The target is an archaeal protein containing an RNA polymerase sigma-70 region 4 domain, and the sequence used here may be just one domain of it. Its site is mostly helical, with a few loop residues, and mixes charged side chains, notably arginines, with nonpolar patches.

Target sequence: MVGIRNAFRSVKAELDEHLESINQNTAEIQANSGLLAEMEAKVDKICERLDELELVVNPGKFKRVDAKLTPREQEVFMMLYLSKGLSLGEIARRLGFTQDMVNSYIFNLISKGVPVRKELVGDVLVFSLDPEFKDLQARRNVLEIDPRISRQMTMYRL

The binder is a nanobody, which starts as: EVQLQESGGGLVQAGGSLRLSCAASGSSISDANMGWYRQAPGKQREVVAVIDLDGDTDYVDSVKGRFTISRDNAKNTVYLQMNSLKPEDTAVYYCNVRPFDEGLGREWGKGTLVTVSS

Every contact and outcome here reflects how a computer model pictures the interface, and none comes from an experiment. Numbering runs sequentially along each chain, not by an antibody scheme, and residues belong to the binder unless marked as the target's.

At the start, CDR1 reaches target E75 and R148, CDR2 lies around target P71 and R72, and CDR3 and the framework cover target R94 to T98. Each step alters the template, meaning the best design so far, and is judged against it.

Step 1 makes the CDR3 substitution P99→F, a large predicted loss. Proline rests against target L95 and M153, whereas the variant cannot be placed reliably on the target. Phenylalanine may be too bulky here, or the loop may need proline's rigidity. The template keeps P99.

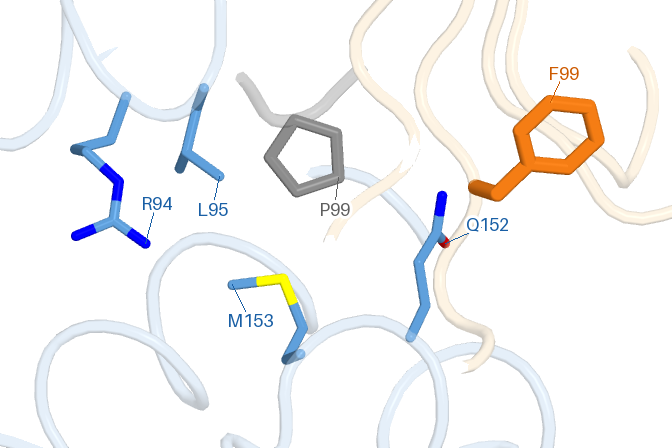
P99→F overlaid on the template's pose, with the old side chain gray, the new one orange and target R94, L95, Q152 and M153 blue. Here and below, any dashes link polar atoms that lie close in one sampled model; the description keeps to bonds found in a majority of the models.

Step 2 pairs F100→L with G105→N in CDR3 and underperforms in silico. F100 lies against target G96 and shares a backbone hydrogen bond with target R94. L100 instead meets target R148 and Q152, while D31, Y37 and L53 lose packing, suggesting a shifted binder. Position 105 has no stable contact in either form. Neither substitution can be blamed alone, and both are dropped.

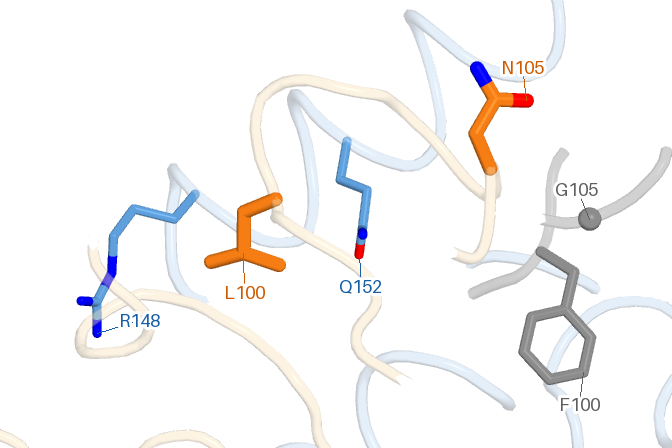
F100→L and G105→N with target R148 and Q152, the old binder overlaid on the new pose.

Step 3, L53→F in CDR2, is expected to help. Leucine touches target R148 and I149, and phenylalanine keeps both while adding target P71 and D146. The broader ring plausibly bridges these two parts of the site. Nearby D52 also gains packing on target R72, though it nears the like-charged target E75. This variant becomes the template.

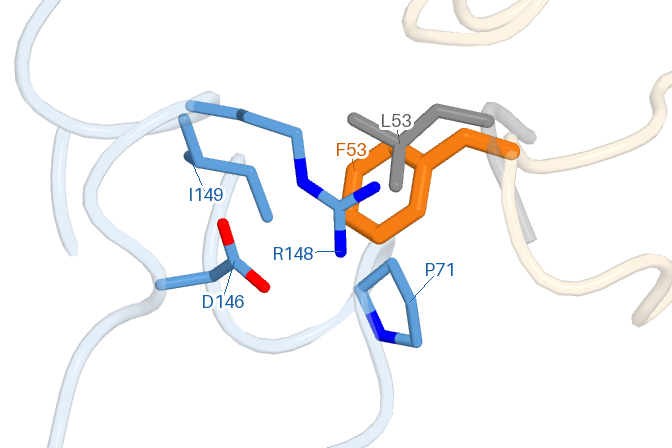
L53→F with target P71, D146, R148 and I149.

Step 4 tries R106→F in CDR3 and is far inferior by the score. R106 has no consistent contact with the target, yet the variant yields no trustworthy arrangement of the complex. The contacts do not explain this, and R106 stays.

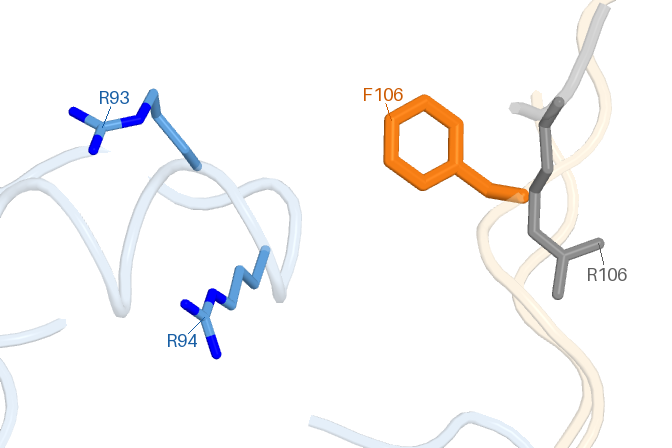
R106→F overlaid on the template's pose, with target R93 and R94.

Step 5 combines D52→L and D54→N in CDR2, which is expected to hurt badly. Both aspartates touch target P71, and D52 forms a salt bridge with target R72. With both charges gone, the binder's position becomes uncertain. Losing the salt bridge is a likely cause, though the pair does not isolate it. The template is unchanged.

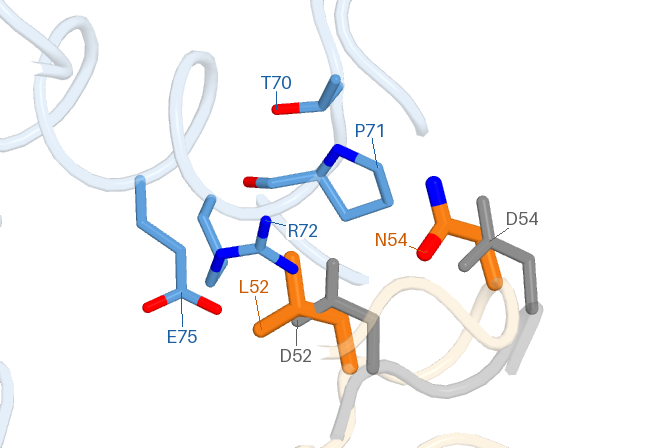
D52→L and D54→N overlaid on the template's pose, with target T70, P71, R72 and E75.

In step 6, the CDR2 substitution D58→M underperforms heavily in silico. Methionine preserves packing against target M101 but loses aspartate's hydrogen bond to target Y105. Framework Y37 also loses its bond to the backbone of target G96. Nonpolar contact seems a poor replacement for a good hydrogen bond acceptor, and D58 is retained.

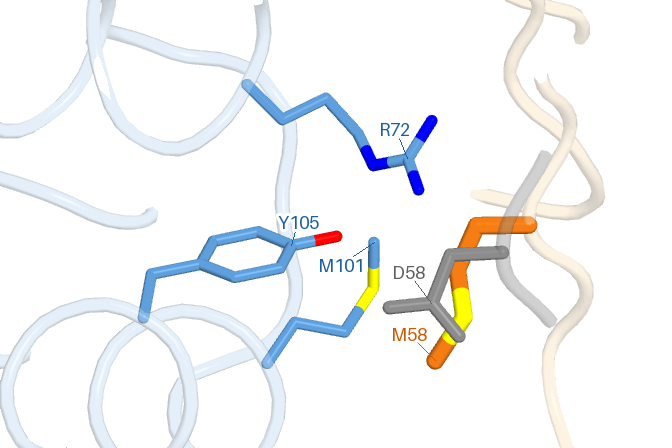
D58→M with target R72, M101 and Y105.

Step 7 brings D54→E in CDR2 and F100→W in CDR3, for a predicted loss. Either acid at 54 touches target P71. Tryptophan, however, only grazes target R93 to L95, without F100's backbone bond to target R94, and D52 loses packing on target R72. The larger ring may fit poorly, but its effect is not tested alone. Neither is kept.

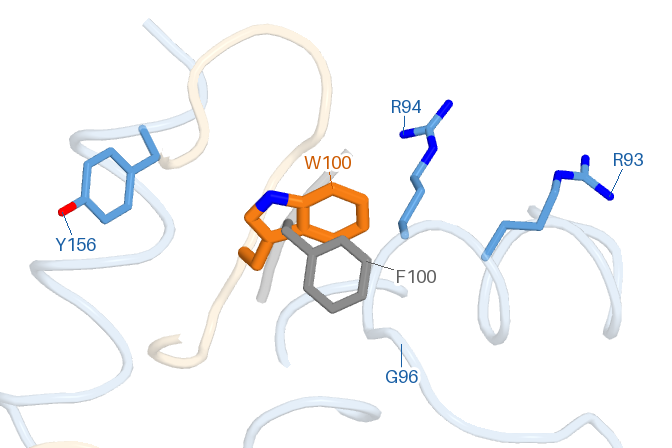
F100→W with target R93, R94, G96 and Y156.

Step 8, D56→T in CDR2, comes out about level by the score. A salt bridge to target R72 gives way to hydrogen bonding with the same arginine, partly through the backbone. One polar interaction apparently stands in for another, and the template keeps D56.

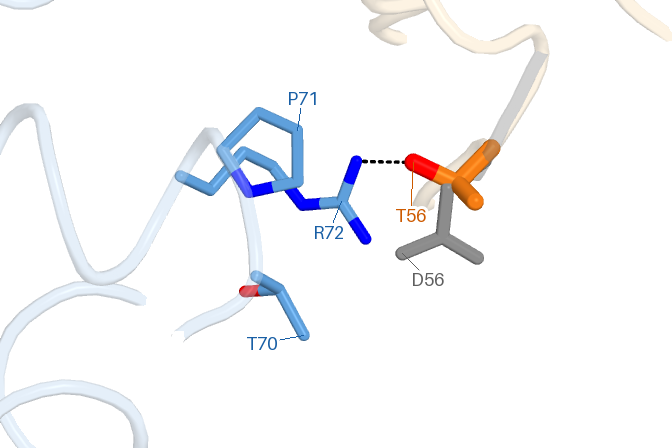
D56→T with target T70, P71 and R72.

Step 9 joins Y59→M in CDR2 to F100→K in CDR3, and the predicted loss is large. Y59 only brushes target M101, while F100 engages target R94 and G96. The variant has no dependable placement. Lysine may be unwelcome near the target's arginines, although losing the tyrosine could also matter. Both are discarded.

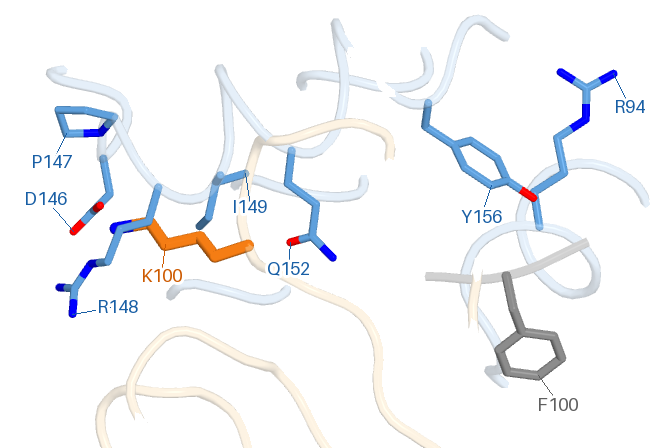
F100→K overlaid on the template's pose, with target residues including R94, R148, Q152 and Y156.

Step 10 makes D101→A in CDR3 and is expected to change little. Alanine settles against target Y156, which aspartate hardly reaches, but Y37 loses its hydrogen bond to target G96 and P99 its contact with target L95. These shifts may cancel out. The template stands.

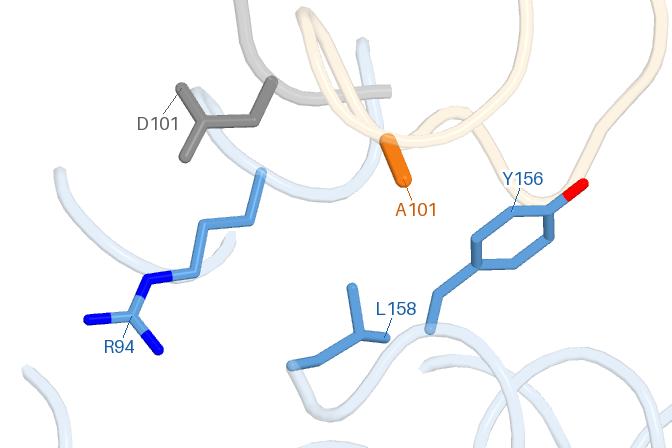
D101→A with target R94, Y156 and L158.

In step 11, P99→T and D101→W together are inferior by the score. Proline's packing on target L95 and Q152 is replaced by faint contact with target R94 and L95, and tryptophan merely skims target R94 and R157. F100 gains target M153, but framework Y37 and V47 lose contacts. The altered CDR3 seems to seat the binder differently, and the pair is dropped.

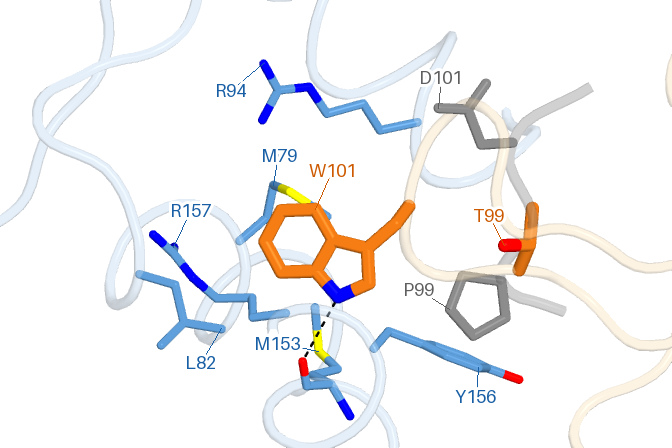
P99→T and D101→W with target residues including R94, M153, Y156 and R157, the old binder overlaid on the new pose.

Step 12 couples T57→A in CDR2 with F100→L in CDR3 and outperforms the template in silico. Position 57 loses its backbone hydrogen bond to target R72, while leucine keeps F100's backbone bond to target R94 and packing on target G96. These contacts offer no clear reason for the gain. F100→L also featured in step 2, with another partner and template, so a losing pair need not condemn each member. Both substitutions carry forward.

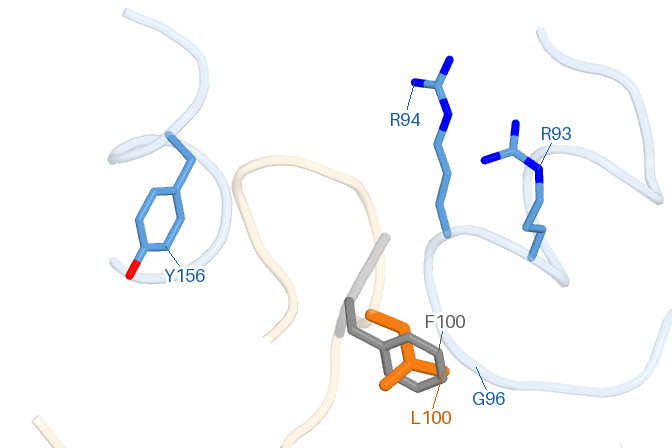
F100→L with target R93, R94, G96 and Y156.

Step 13, D52→K in CDR2, is expected to hurt severely. Aspartate sits against target P71 and pairs with target R72, and with lysine no convincing complex emerges. Charge reversal probably turns attraction to that arginine into repulsion. Together with step 5, this argues for an acid at 52, and D52 remains.

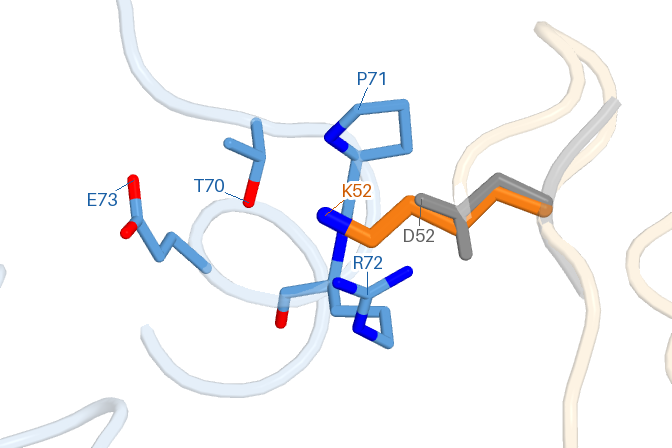
D52→K overlaid on the template's pose, with target T70, P71, R72 and E73.

Step 14 introduces N33→G in CDR1 and D101→T in CDR3, a predicted gain. Glycine gives up asparagine's hydrogen bond to target E75. D101, which in this template touches target R94 and bonds to its backbone, becomes a threonine in light contact with target Q152 and Y156. Lost bonds do not explain an improvement, and neither substitution can take sole credit. Both enter the template.

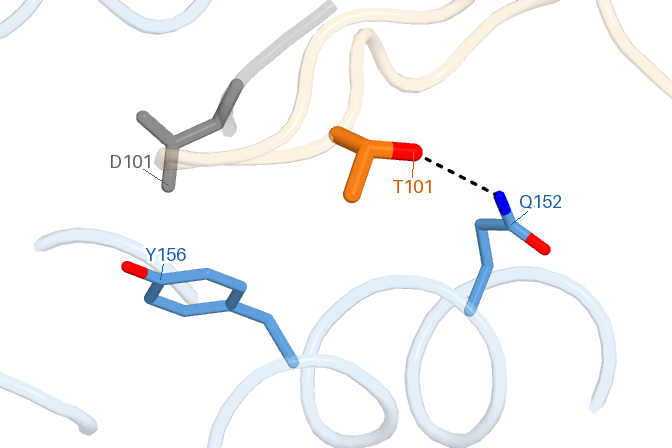
D101→T with target Q152 and Y156, the old binder overlaid on the new pose.

With D58→S in CDR2, step 15 is far inferior by the score. Aspartate lies against target R72 and M101 and hydrogen bonds to target Y105, whereas serine scarcely reaches any of them. Taken with methionine in step 6, this suggests that the position needs both reach and a strong acceptor. D58 stays.

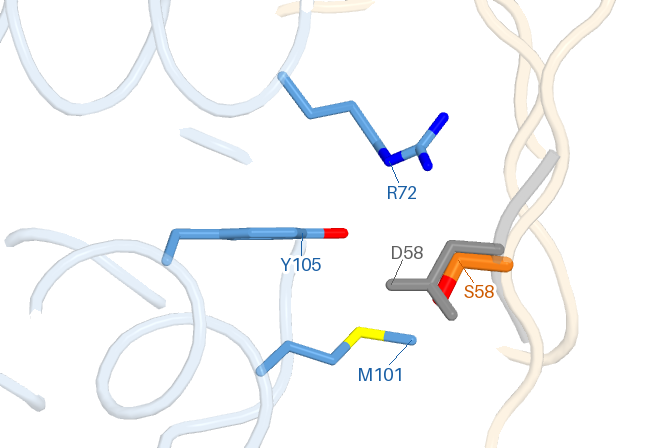
D58→S with target R72, M101 and Y105.

Step 16 makes P99→L and L100→V in CDR3, and the pair underperforms in silico. L99 retains proline's contacts with target E75, Q152 and M153 and adds a backbone hydrogen bond to that glutamine. At 100, glancing contact with target R94 to G96 shrinks to target R94 alone. The contacts say little, though lost proline rigidity would also fit steps 1 and 11. Neither is adopted.

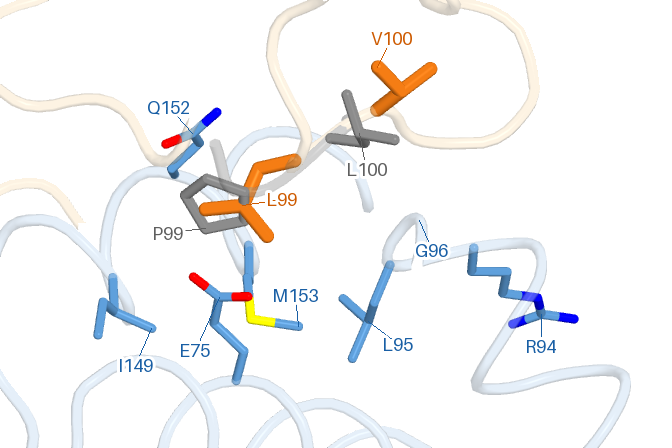
P99→L and L100→V with target residues including E75, R94, Q152 and M153.

Step 17, F53→E in CDR2 with L100→E in CDR3, brings a large predicted loss. F53 covers target P71, D146, R148 and I149, and L100 lightly meets target R94 to G96. The variant cannot be positioned with confidence. Despite the nearby arginines, partly burying new charges may be costly, especially beside target D146. The template keeps both nonpolar residues.

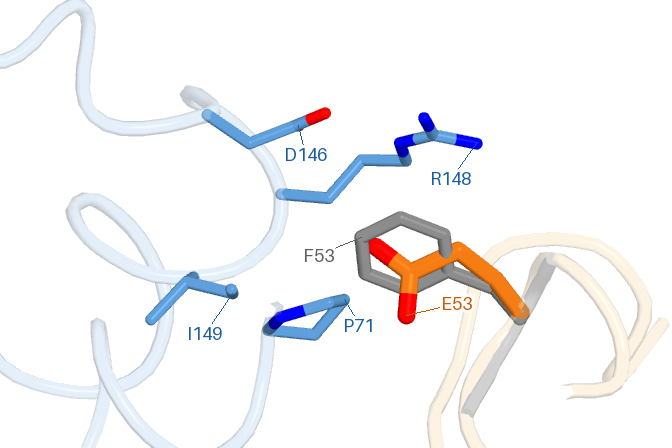
F53→E overlaid on the template's pose, with target P71, D146, R148 and I149.

Step 18 applies F53→L in CDR2 and roughly ties in silico. Leucine holds target R148 and I149 but releases target P71 and D146, and D52 loses packing on target R72. D54 picks up target P71, perhaps compensating. The ring's advantage in step 3 thus appears to depend on the surrounding sequence. F53 is retained.

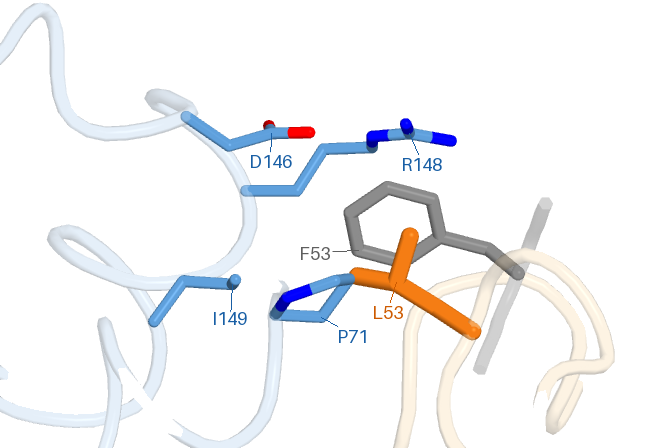
F53→L with target P71, D146, R148 and I149.

The best design is the template from step 14, far superior to the start by the score and with a confidently predicted interface. It carries N33→G, L53→F, T57→A, F100→L and D101→T.

Final sequence: EVQLQESGGGLVQAGGSLRLSCAASGSSISDAGMGWYRQAPGKQREVVAVIDFDGDADYVDSVKGRFTISRDNAKNTVYLQMNSLKPEDTAVYYCNVRPLTEGLGREWGKGTLVTVSS

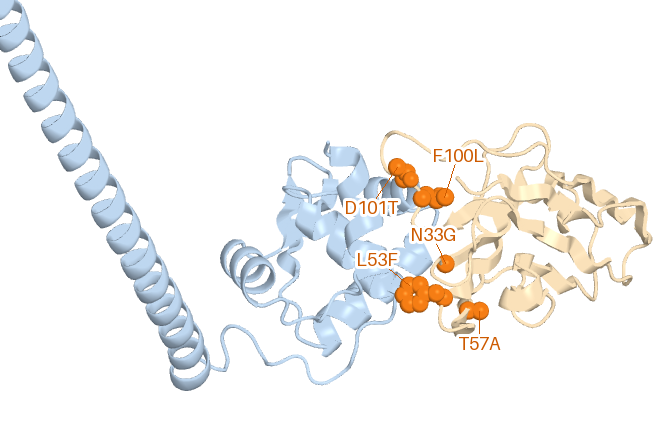
The whole final complex, with the target pale blue, the binder pale orange and side chains that differ from the start as orange spheres.

Against this target, the predictions favor a CDR2 with precisely placed acids: D52 to pair with target R72, and D58 to hydrogen bond with target Y105 while resting on target M101. Position 56 accepts aspartate or threonine facing target R72. Position 53 suits a sizeable nonpolar side chain against target R148 and I149, with phenylalanine matching or beating leucine.

In CDR3, they favor proline at 99, beside target Q152 and M153, and leucine or phenylalanine at 100. Small residues at 33, 57 and 101 fit the best design, although their gains come only from paired substitutions. The modelled interface also rests on salt bridges from D31, R98 and E102 to target R148, E75 and R94 respectively, and on Y37, V47 and V50 covering target G96 and F97. None of these six binder positions is varied.

The predictions disfavor replacing D52, D58, P99 or R106, even though that arginine has no stable target contact. Variants with a charge at 53 or 100 also fare very poorly, though each carries a second substitution. Around this arginine-rich site, the favored binder keeps its acids where they have specific partners and its nonpolar side chains where the surfaces pack together.